A glutamate on a loop of this phage protein from Enterobacterales is the most distinctive residue of the site, with a whole face of the binder's first helix turned toward it. The binder is a 72-residue minibinder. All structures here are predictions, and every effect on binding is read from those models and how their interfaces rate, not from experiment.

Target sequence: MSITPEFVEYDENGYWAHSKLPYSENGNEIMQWVTENQLEQLCIYMSEDVGESSPLFQSYFIHGNPNVSSWMPTEPAGKEWFIGAIYDSEDGPVCLWLRSSKYQLKERFLKAHREAEKTAYEYFCACDIGEERIHAHEIYQRIRTATRIGG

Starting binder: MEVKDIKRVNRLFKRQLREHPEALGTEEGRRRALAALLEELGLAEYFDFFARLFNPAMVEHFQRHRRISGGR

Backbone model:
């Protein structure tokens, strides 16, 4: 049972929330829901995303027009982000970006493998010719192959 | 008046809307609360500007869509 992207069905002003996102004004409750569902979250604020001189900033913050339908929130760095909500806050419109926490875990796993591969190669290069060097090379190759295959 | 003053008034007034929904459910109540806030911030000369910014459509919209707060 996992939270997956939904078609973003914006209302008349460009706002929307994922059907499984709990109703809450408490950030701790939202953070707990995100954690319980193996998600990672990141909030993008429109006031910072579009800049103070943009027509959209001025429309909302100067002219009092709540319509943000033209806002294309910047997707966070990385992959597999989907929109969980576009809502209003004390600091103006916010886009809640979500993704499976497995991508962060996978990135950490792959980084650890690359570091182990580098260390194994360096140790191999430091070994004198002989049995230890042969063994170190075999370990290096196993680590290198496991990263490629276990992907 | 600077953009940071606009953001500050927006944050503080919307906090009042969240905390006192009955008192600010009327335009008279909202205008009274806004005037008091602007006086406290030294921005009373900008009342007409902020009254237009926090028009009924904007207020209704904020009340409908604030259920997911960023905690600020």
């Amino acid at each position: 049972m996992s939270i997956t992207p939904e078609f973003v069905e914006y209302d008349e002003n460009g706002y929307w929330a994922h059907s499984k996102l709990p109703y809450s004004e408490n950030g701790n409750e939202i953070m707990q829901w995100v954690t319980e569902n193996q998600l990672e979250q990141l909030c993008i604020y429109m006031s910072e995303d579009v800049g103070e001189s943009s027509p959209l900033f001025q429309s909302y913050f100067i002219h009092g027009n709540p319509n943000v339908s033209s806002w294309m929130p910047t997707e966070p760095a990385g992959k597999e982000w989907f929109i969980g909500a576009i809502y209003d806050s004390e600091d103006g419109p916010v886009c809640l970006w979500l993704r499976s926490s497995k991508y962060q875990l996978k990135e950490r796993f792959l980084k650890a493998h690359r570091e182990a591969e580098k260390t194994a190669y360096e140790y191999f290069c430091a070994c004198d010719i002989g049995e230890e060097r042969i063994h170190a090379h075999e370990i290096y190759q196993r680590i290198r192959t496991a990263t490629r295959i276990g992907g | 008046m600077e953009v940071k003053d606009i953001k500050r008034v927006n944050r503080l007034f919307k906090r009042q809307l969240r905390e006192h929904p009955e008192a600010l459910g009327t335009e008279e109540g909202r205008r009274r609360a806004l005037a008091a806030l602007l006086e406290e911030l030294g921005l009373a000369e900008y009342f007409d500007f902020f009254a237009r910014l926090f028009n009924p459509a904007m207020v209704e919209h904020f009340q409908r869509h604030r259920r997911i707060s960023g905690g600020r």

That glutamate is the target's E90. At the start, the binder's N10, R11, K14, R15 and R18 gather around it, the fourth helix lies across the target's Y60, P66 and D88, and a C-terminal tail runs past the target's Y23 and E25. Each round makes replacements in the parent sequence, the best binder so far, and is compared with it.

The first round tries R72I, at the tip of the tail, and predicted binding is unchanged. The arginine forms a salt bridge with the target's D91, whereas isoleucine finds no lasting partner. A charge pair at a mobile chain end is probably worth little. The starting sequence remains the parent.

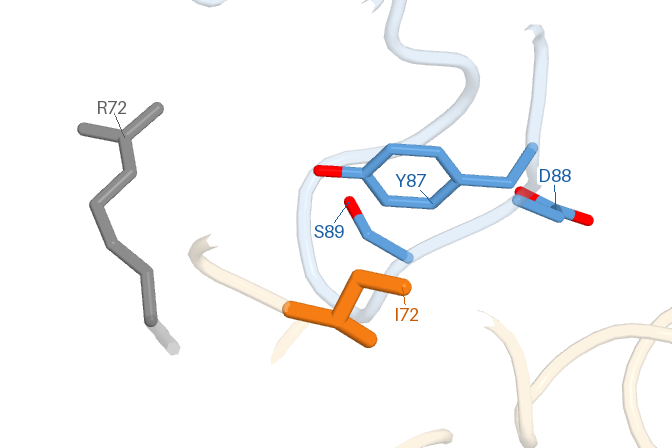
R72I near target Y87, D88 and S89, with the old binder laid onto the new pose; in close-ups the old side chain is gray, the new one orange and the target's residues blue. Each close-up shows one of several predicted models, with close polar atoms joined by dashes; the text counts only contacts that most of the models share.

With A57L, H61E and R67A together, predicted affinity falls sharply. The variant cannot be placed reliably, so there are no new contacts to read. In the parent, binder A57 grazes target P66, binder H61 hydrogen-bonds to target D88, and binder R67 rests on target Y23. A glutamate facing D88 could well be repelled, but the effects cannot be separated, and all are dropped.

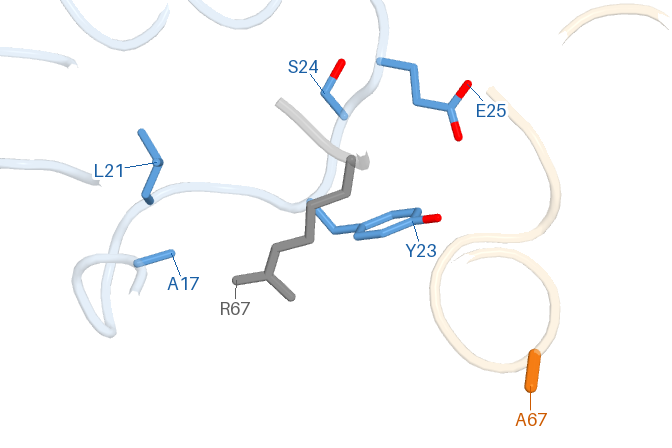
R67A with target A17, L21, Y23, S24 and E25, the variant laid onto the earlier design's pose.

Next come V3R, I68F and S69F, and predicted binding is weaker. In the first helix, R3 keeps the valine's contacts with target E52 and F57 and adds a salt bridge to E52. In the tail, F68 settles against target E25, N26, G27 and Y87, where isoleucine hardly makes contact, while F69 only brushes target E90. These apparent gains do not explain the decline, and the set is discarded.

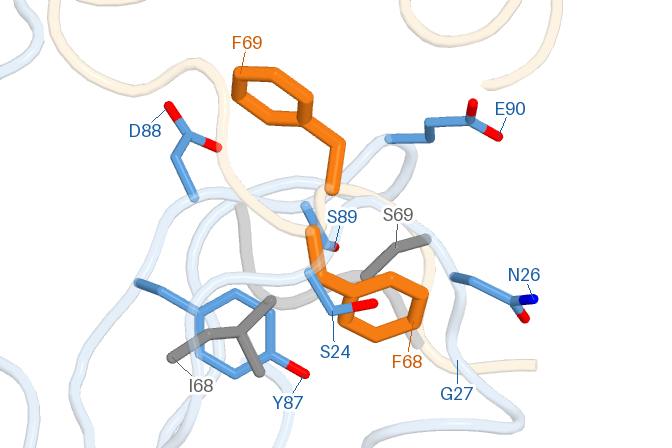
I68F and S69F with target S24, N26, G27, Y87, D88, S89 and E90.

Combining L53A, I68F and G70P makes predicted binding stronger. In the third helix, alanine gives up the leucine's packing on target F61, though the binder's I6 and N10 now reach target I62 and F61, respectively. F68 lies against a target patch that includes G27, I30, C43 and Y87, with its backbone hydrogen-bonded to S24 and Y87. Where glycine scarcely meets the target, P70 sits on the strand residues C43, Y45 and V94, and its backbone bonds to Y45. Proline may both stiffen the tail and supply a nonpolar surface, although credit belongs to the set. This becomes the parent sequence.

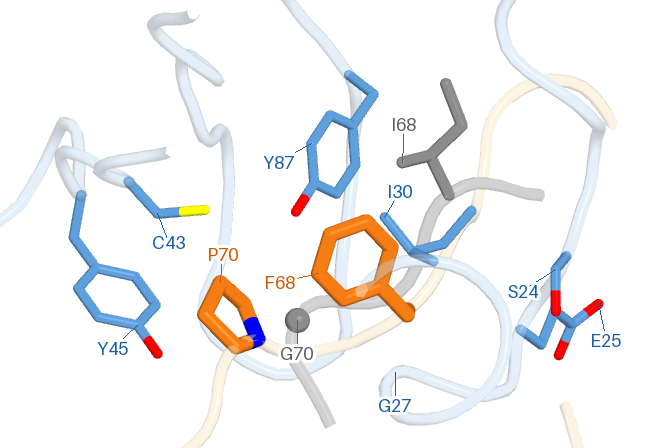
I68F and G70P with target S24, E25, G27, I30, C43, Y45 and Y87, the old binder laid onto the new pose.

F68D follows, and predicted affinity falls. Of the ring's target contacts, aspartate keeps only E25, and the neighbouring binder P70 loses its hold on target Y45 and V94. A carboxylate beside a glutamate is a plausible source of trouble, so phenylalanine stays.

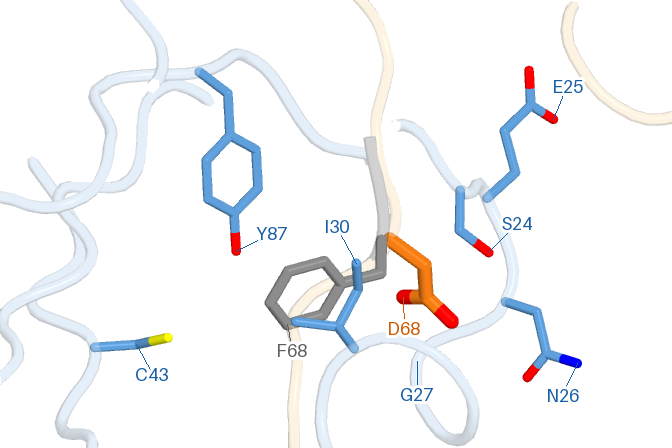
F68D with target S24, E25, N26, G27, I30, C43 and Y87.

One position along, S69D raises predicted affinity. Serine only skims the target's loop from S89 to D91, but aspartate lies against E90 and hydrogen-bonds to its backbone. Binder F68 also reaches target M31, and binder R72 pairs with E90. The new carboxylate is close to a like charge, so I infer that better seating of the tail outweighs the repulsion, perhaps helped by the arginines nearby. D69 joins the parent sequence.

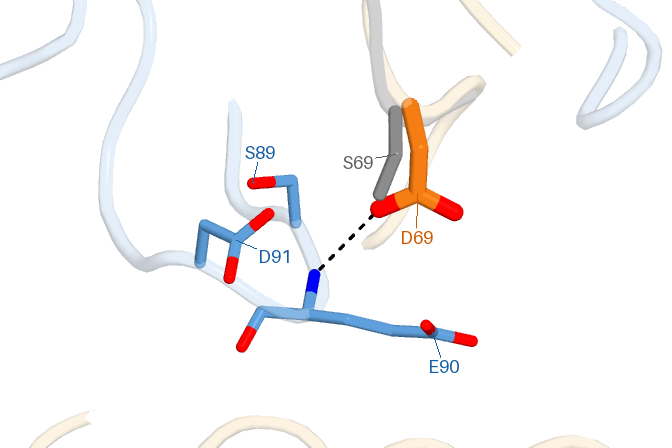
S69D with target S89, E90 and D91.

The next round tests R66G, at the base of the tail, and predicted binding weakens. Arginine lies along target E25, forms a salt bridge with it and bonds through its backbone to target Y23; glycine merely brushes target D88. The binder's R18 loses E25 as well. Lost charge pairing and a looser backbone could both contribute, and R66 is retained.

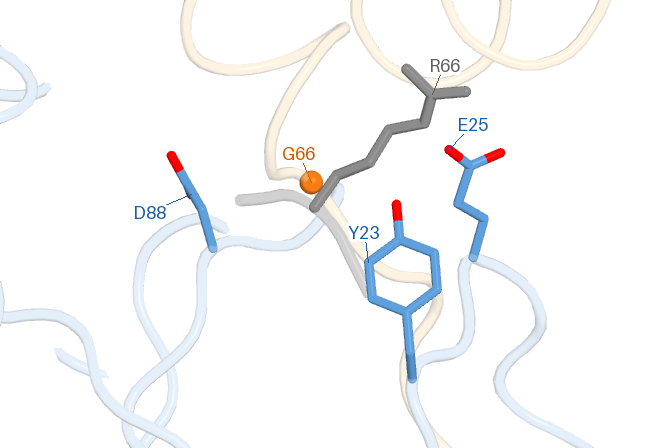
R66G with target Y23, E25 and D88.

Predicted binding is stronger with H61N, in the fourth helix. In the current parent, the histidine touches target N13, Y15 and P66 but no longer bonds to D88. Asparagine keeps the packing on Y15 and P66 and hydrogen-bonds to N13 and Y15. A smaller polar side chain seems better placed to meet these loop residues, and N61 is carried forward.

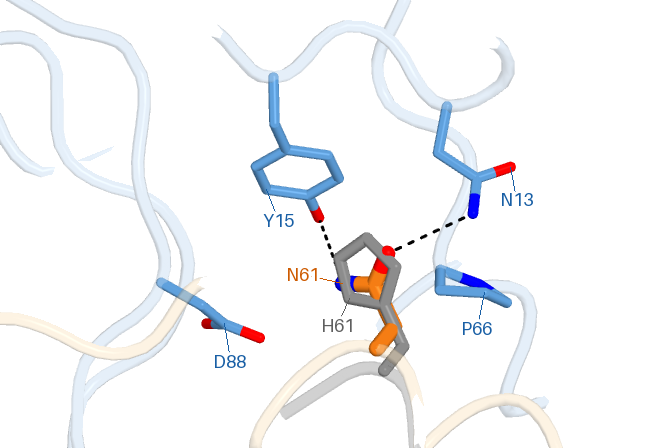
H61N with target N13, Y15, P66 and D88.

K7L, in the first helix, leaves predicted affinity where it is. Lysine pairs with target E52 and lies on F57, while leucine gives up the salt bridge and packs on target F57 and F61. Nonpolar contact apparently makes up for the lost charge pair. The parent keeps its lysine.

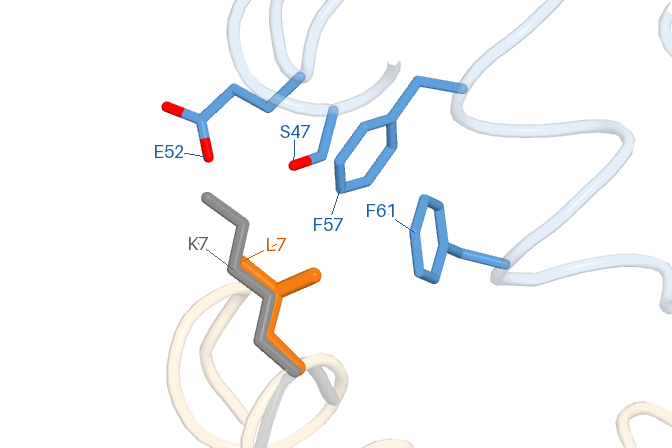
K7L with target S47, E52, F57 and F61.

When K14L, N61A and R72E are made together, predicted binding is much weaker. L14 still touches target E90 but cannot make the lysine's hydrogen bond to Y60. A61 retains target P66 and loses the bonds to N13 and Y15. E72 abandons the salt bridges to target E90 and D91, whose charge it now shares. Stripping polar partners from separate parts of the interface may add up, but no single replacement can be blamed, and none is kept.

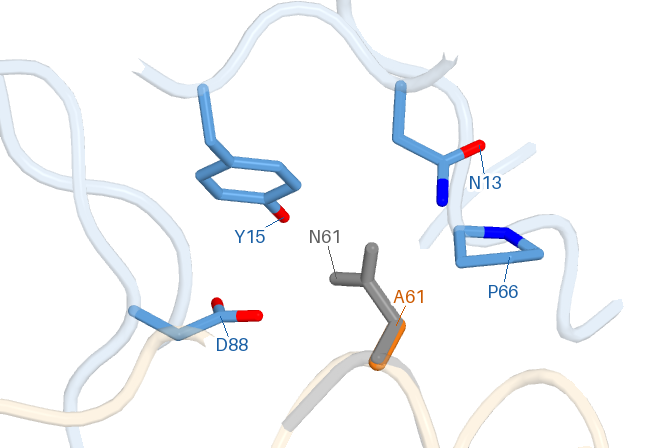
N61A with target N13, Y15, P66 and D88.

F68K makes no real difference to predicted binding. Like aspartate earlier, lysine touches only target E25, giving up the nonpolar patch. This time, however, binder D69 moves over to pack on target C43 and hydrogen-bond to Y45 and Y87. That rearrangement may compensate, and lysine brings no charge clash with E25. The parent is unchanged.

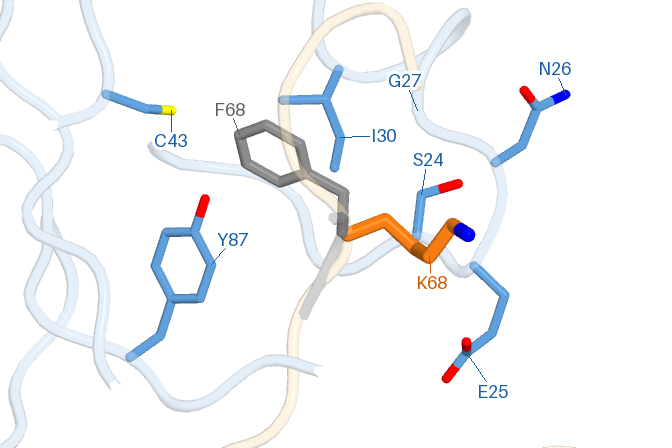
F68K with target S24, E25, N26, G27, I30, C43 and Y87.

With F68L, predicted affinity again holds level. Leucine rests on target E25 and N26 without taking the ring's place against I30 and M31. Binder D69 once more turns to target C43 and Y45, and binder R67 picks up target L21. The tail seems to have another, comparable way to lie, and F68 remains.

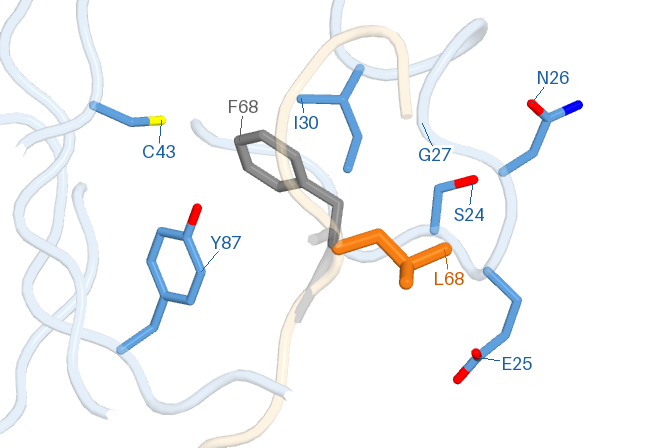
F68L with target S24, E25, N26, G27, I30, C43 and Y87.

I6F has no appreciable effect on predicted binding. Isoleucine, in the first helix, touches target F61 and I62; phenylalanine touches only I62, and the binder's F49 loses its own contact there. The extra bulk seems to redistribute packing without improving it, so I6 stays.

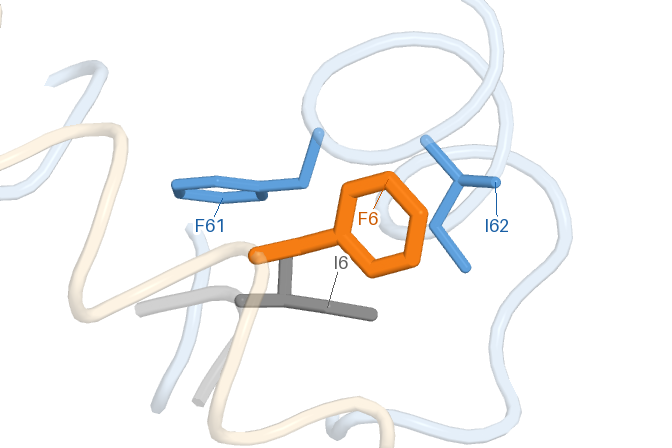
I6F with target F61 and I62.

Under K14R, A53I and M58R, predicted affinity falls. R14 keeps the bond to target Y60 and adds a salt bridge to D88 and a bond to the S89 backbone. I53 reaches target I62, which alanine only grazes. R58 preserves the methionine's packing on target Y60, G64 and P66 and bonds to the Y60 backbone. Meanwhile the binder's N10 loses target F61 and E90, and its K7 no longer packs on E52. The larger side chains may nudge the first helix out of place, and the set is left behind.

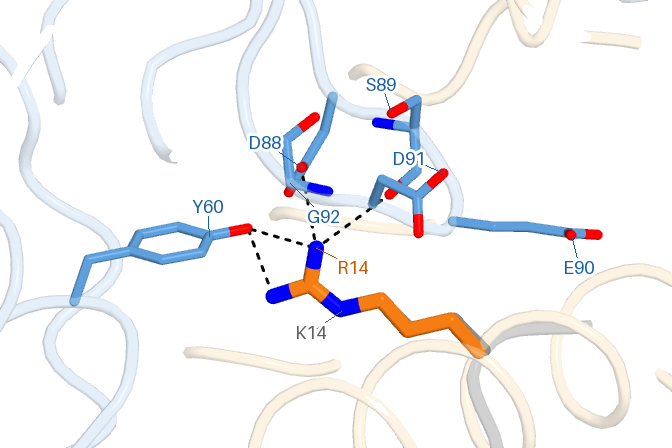
K14R with target Y60, D88, S89, E90, D91 and G92.

A53K, R67F and P70G together also weaken predicted binding. K53 gains packing on target F61. F67 still lies on target Y23 and makes a backbone bond with E25, but the arginine's links to P22, Y87 and D88 are gone. Glycine at 70 has no lasting contact where proline covers target C43, Y45 and V94. A less well anchored tail is the likeliest reading, though the replacements are not isolated. The parent stands.

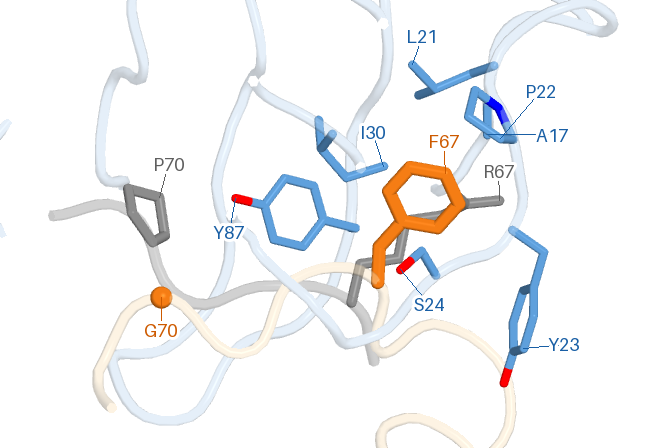
R67F and P70G with target A17, L21, P22, Y23, S24, I30 and Y87.

For F68M, predicted affinity is essentially the same. Methionine keeps only target E25 among the ring's partners, while binder D69 shifts onto target Y45 and binder R67 meets target L21. Phenylalanine is kept, but evidently this parent does not depend on the ring. Of the single replacements at 68, only the acidic one lowers predicted affinity, although that test predates D69 and N61.

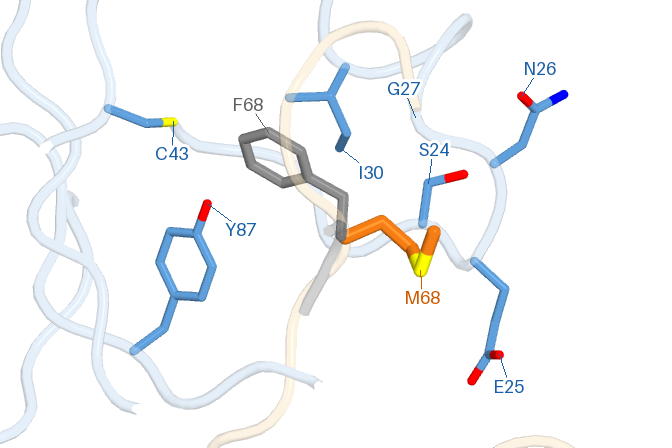
F68M with target S24, E25, N26, G27, I30, C43 and Y87.

The combination of K7R, D69F and P70F leaves predicted binding about as strong as before. R7 keeps the salt bridge to target E52 and adds hydrogen bonds to S47. F69 trades the aspartate's bond to the E90 backbone for packing on target Y45, E90 and D91. F70 leaves target Y45 and V94 and lies on G27, M31 and C43, which binder F68 vacates. The rings appear to share out much the same surface in a new way, and the set is not adopted.

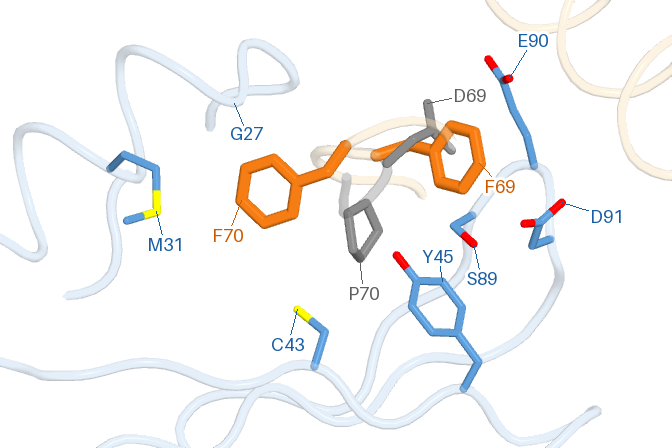
P70F and D69F with target G27, M31, C43, Y45, S89, E90 and D91.

Back at the chain end, R72Y neither raises nor lowers predicted affinity. Salt bridges to target E90 and D91 give way to packing on Y45 and D91. As with isoleucine, the terminal positive charge looks dispensable, though R72 stays in the parent.

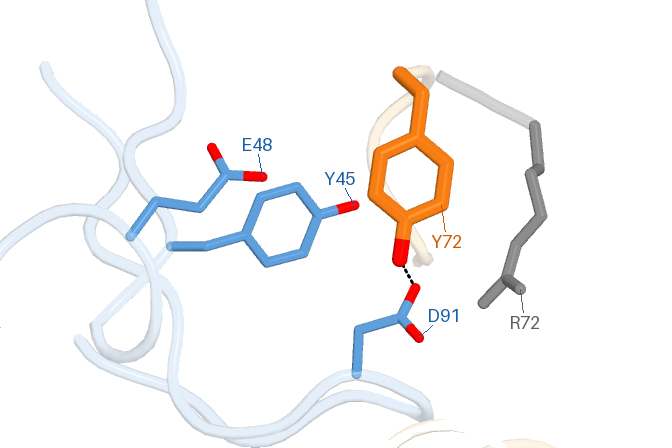
R72Y with target Y45, E48 and D91, the old binder laid onto the new pose.

N61S leaves predicted binding unchanged too. Serine keeps the hydrogen bond to target N13 and the contact with P66, but does not reach Y15. This suggests that a small polar group meeting N13 is enough. Asparagine is retained.

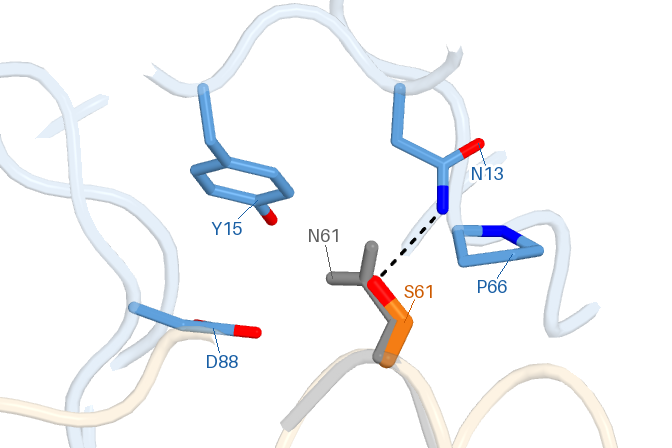
N61S with target N13, Y15, P66 and D88.

The best design overall carries L53A, H61N, I68F, S69D and G70P. Its predicted binding is much stronger than that of the starting binder, and its interface is modelled with confidence.

Final binder: MEVKDIKRVNRLFKRQLREHPEALGTEEGRRRALAALLEELGLAEYFDFFARAFNPAMVENFQRHRRFDPGR

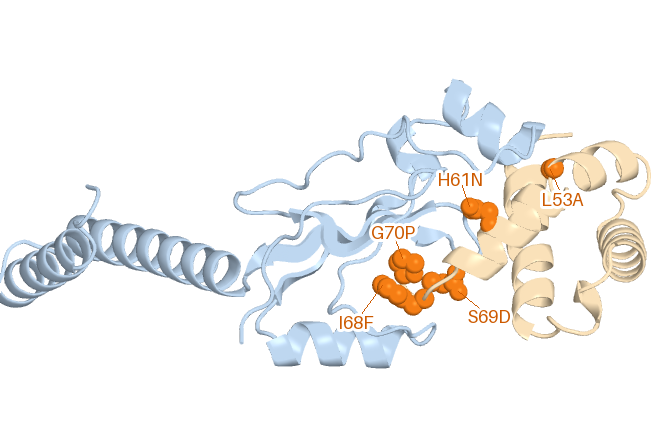
The whole final complex, with the target pale blue, the binder pale orange and the side chains that differ from the start as orange spheres.

What the predictions favor against this target is a basic binder face with a well-seated tail. The target's E25, E90 and D91 are met by the binder's R11, R15, R18 and R66. Only R66 among these is tested, and glycine there weakens predicted binding. The binder's K14 bonds to target Y60, while its V3, I6, F49 and M58 cover the patch formed by target F57, Y60, F61 and I62; added bulk around this patch brings no predicted gain. Binder position 61 does best with a small polar side chain, asparagine or serine, that can hydrogen-bond to target N13.

In the tail, the models favor keeping R67 against target Y23 and Y87, aspartate over serine at 69, and a residue at 70 that packs near target C43, with proline in the best design. Phenylalanine at 68 covers the most target surface, but leucine, methionine and lysine are predicted to serve about as well. Binder positions 7 and 72 are similarly tolerant. The things to avoid are aspartate at 68, glycine at 66 and, on the less direct evidence of combined replacements, glycine at 70, acidic residues at 61 or 72, and the loss of several polar anchors at once.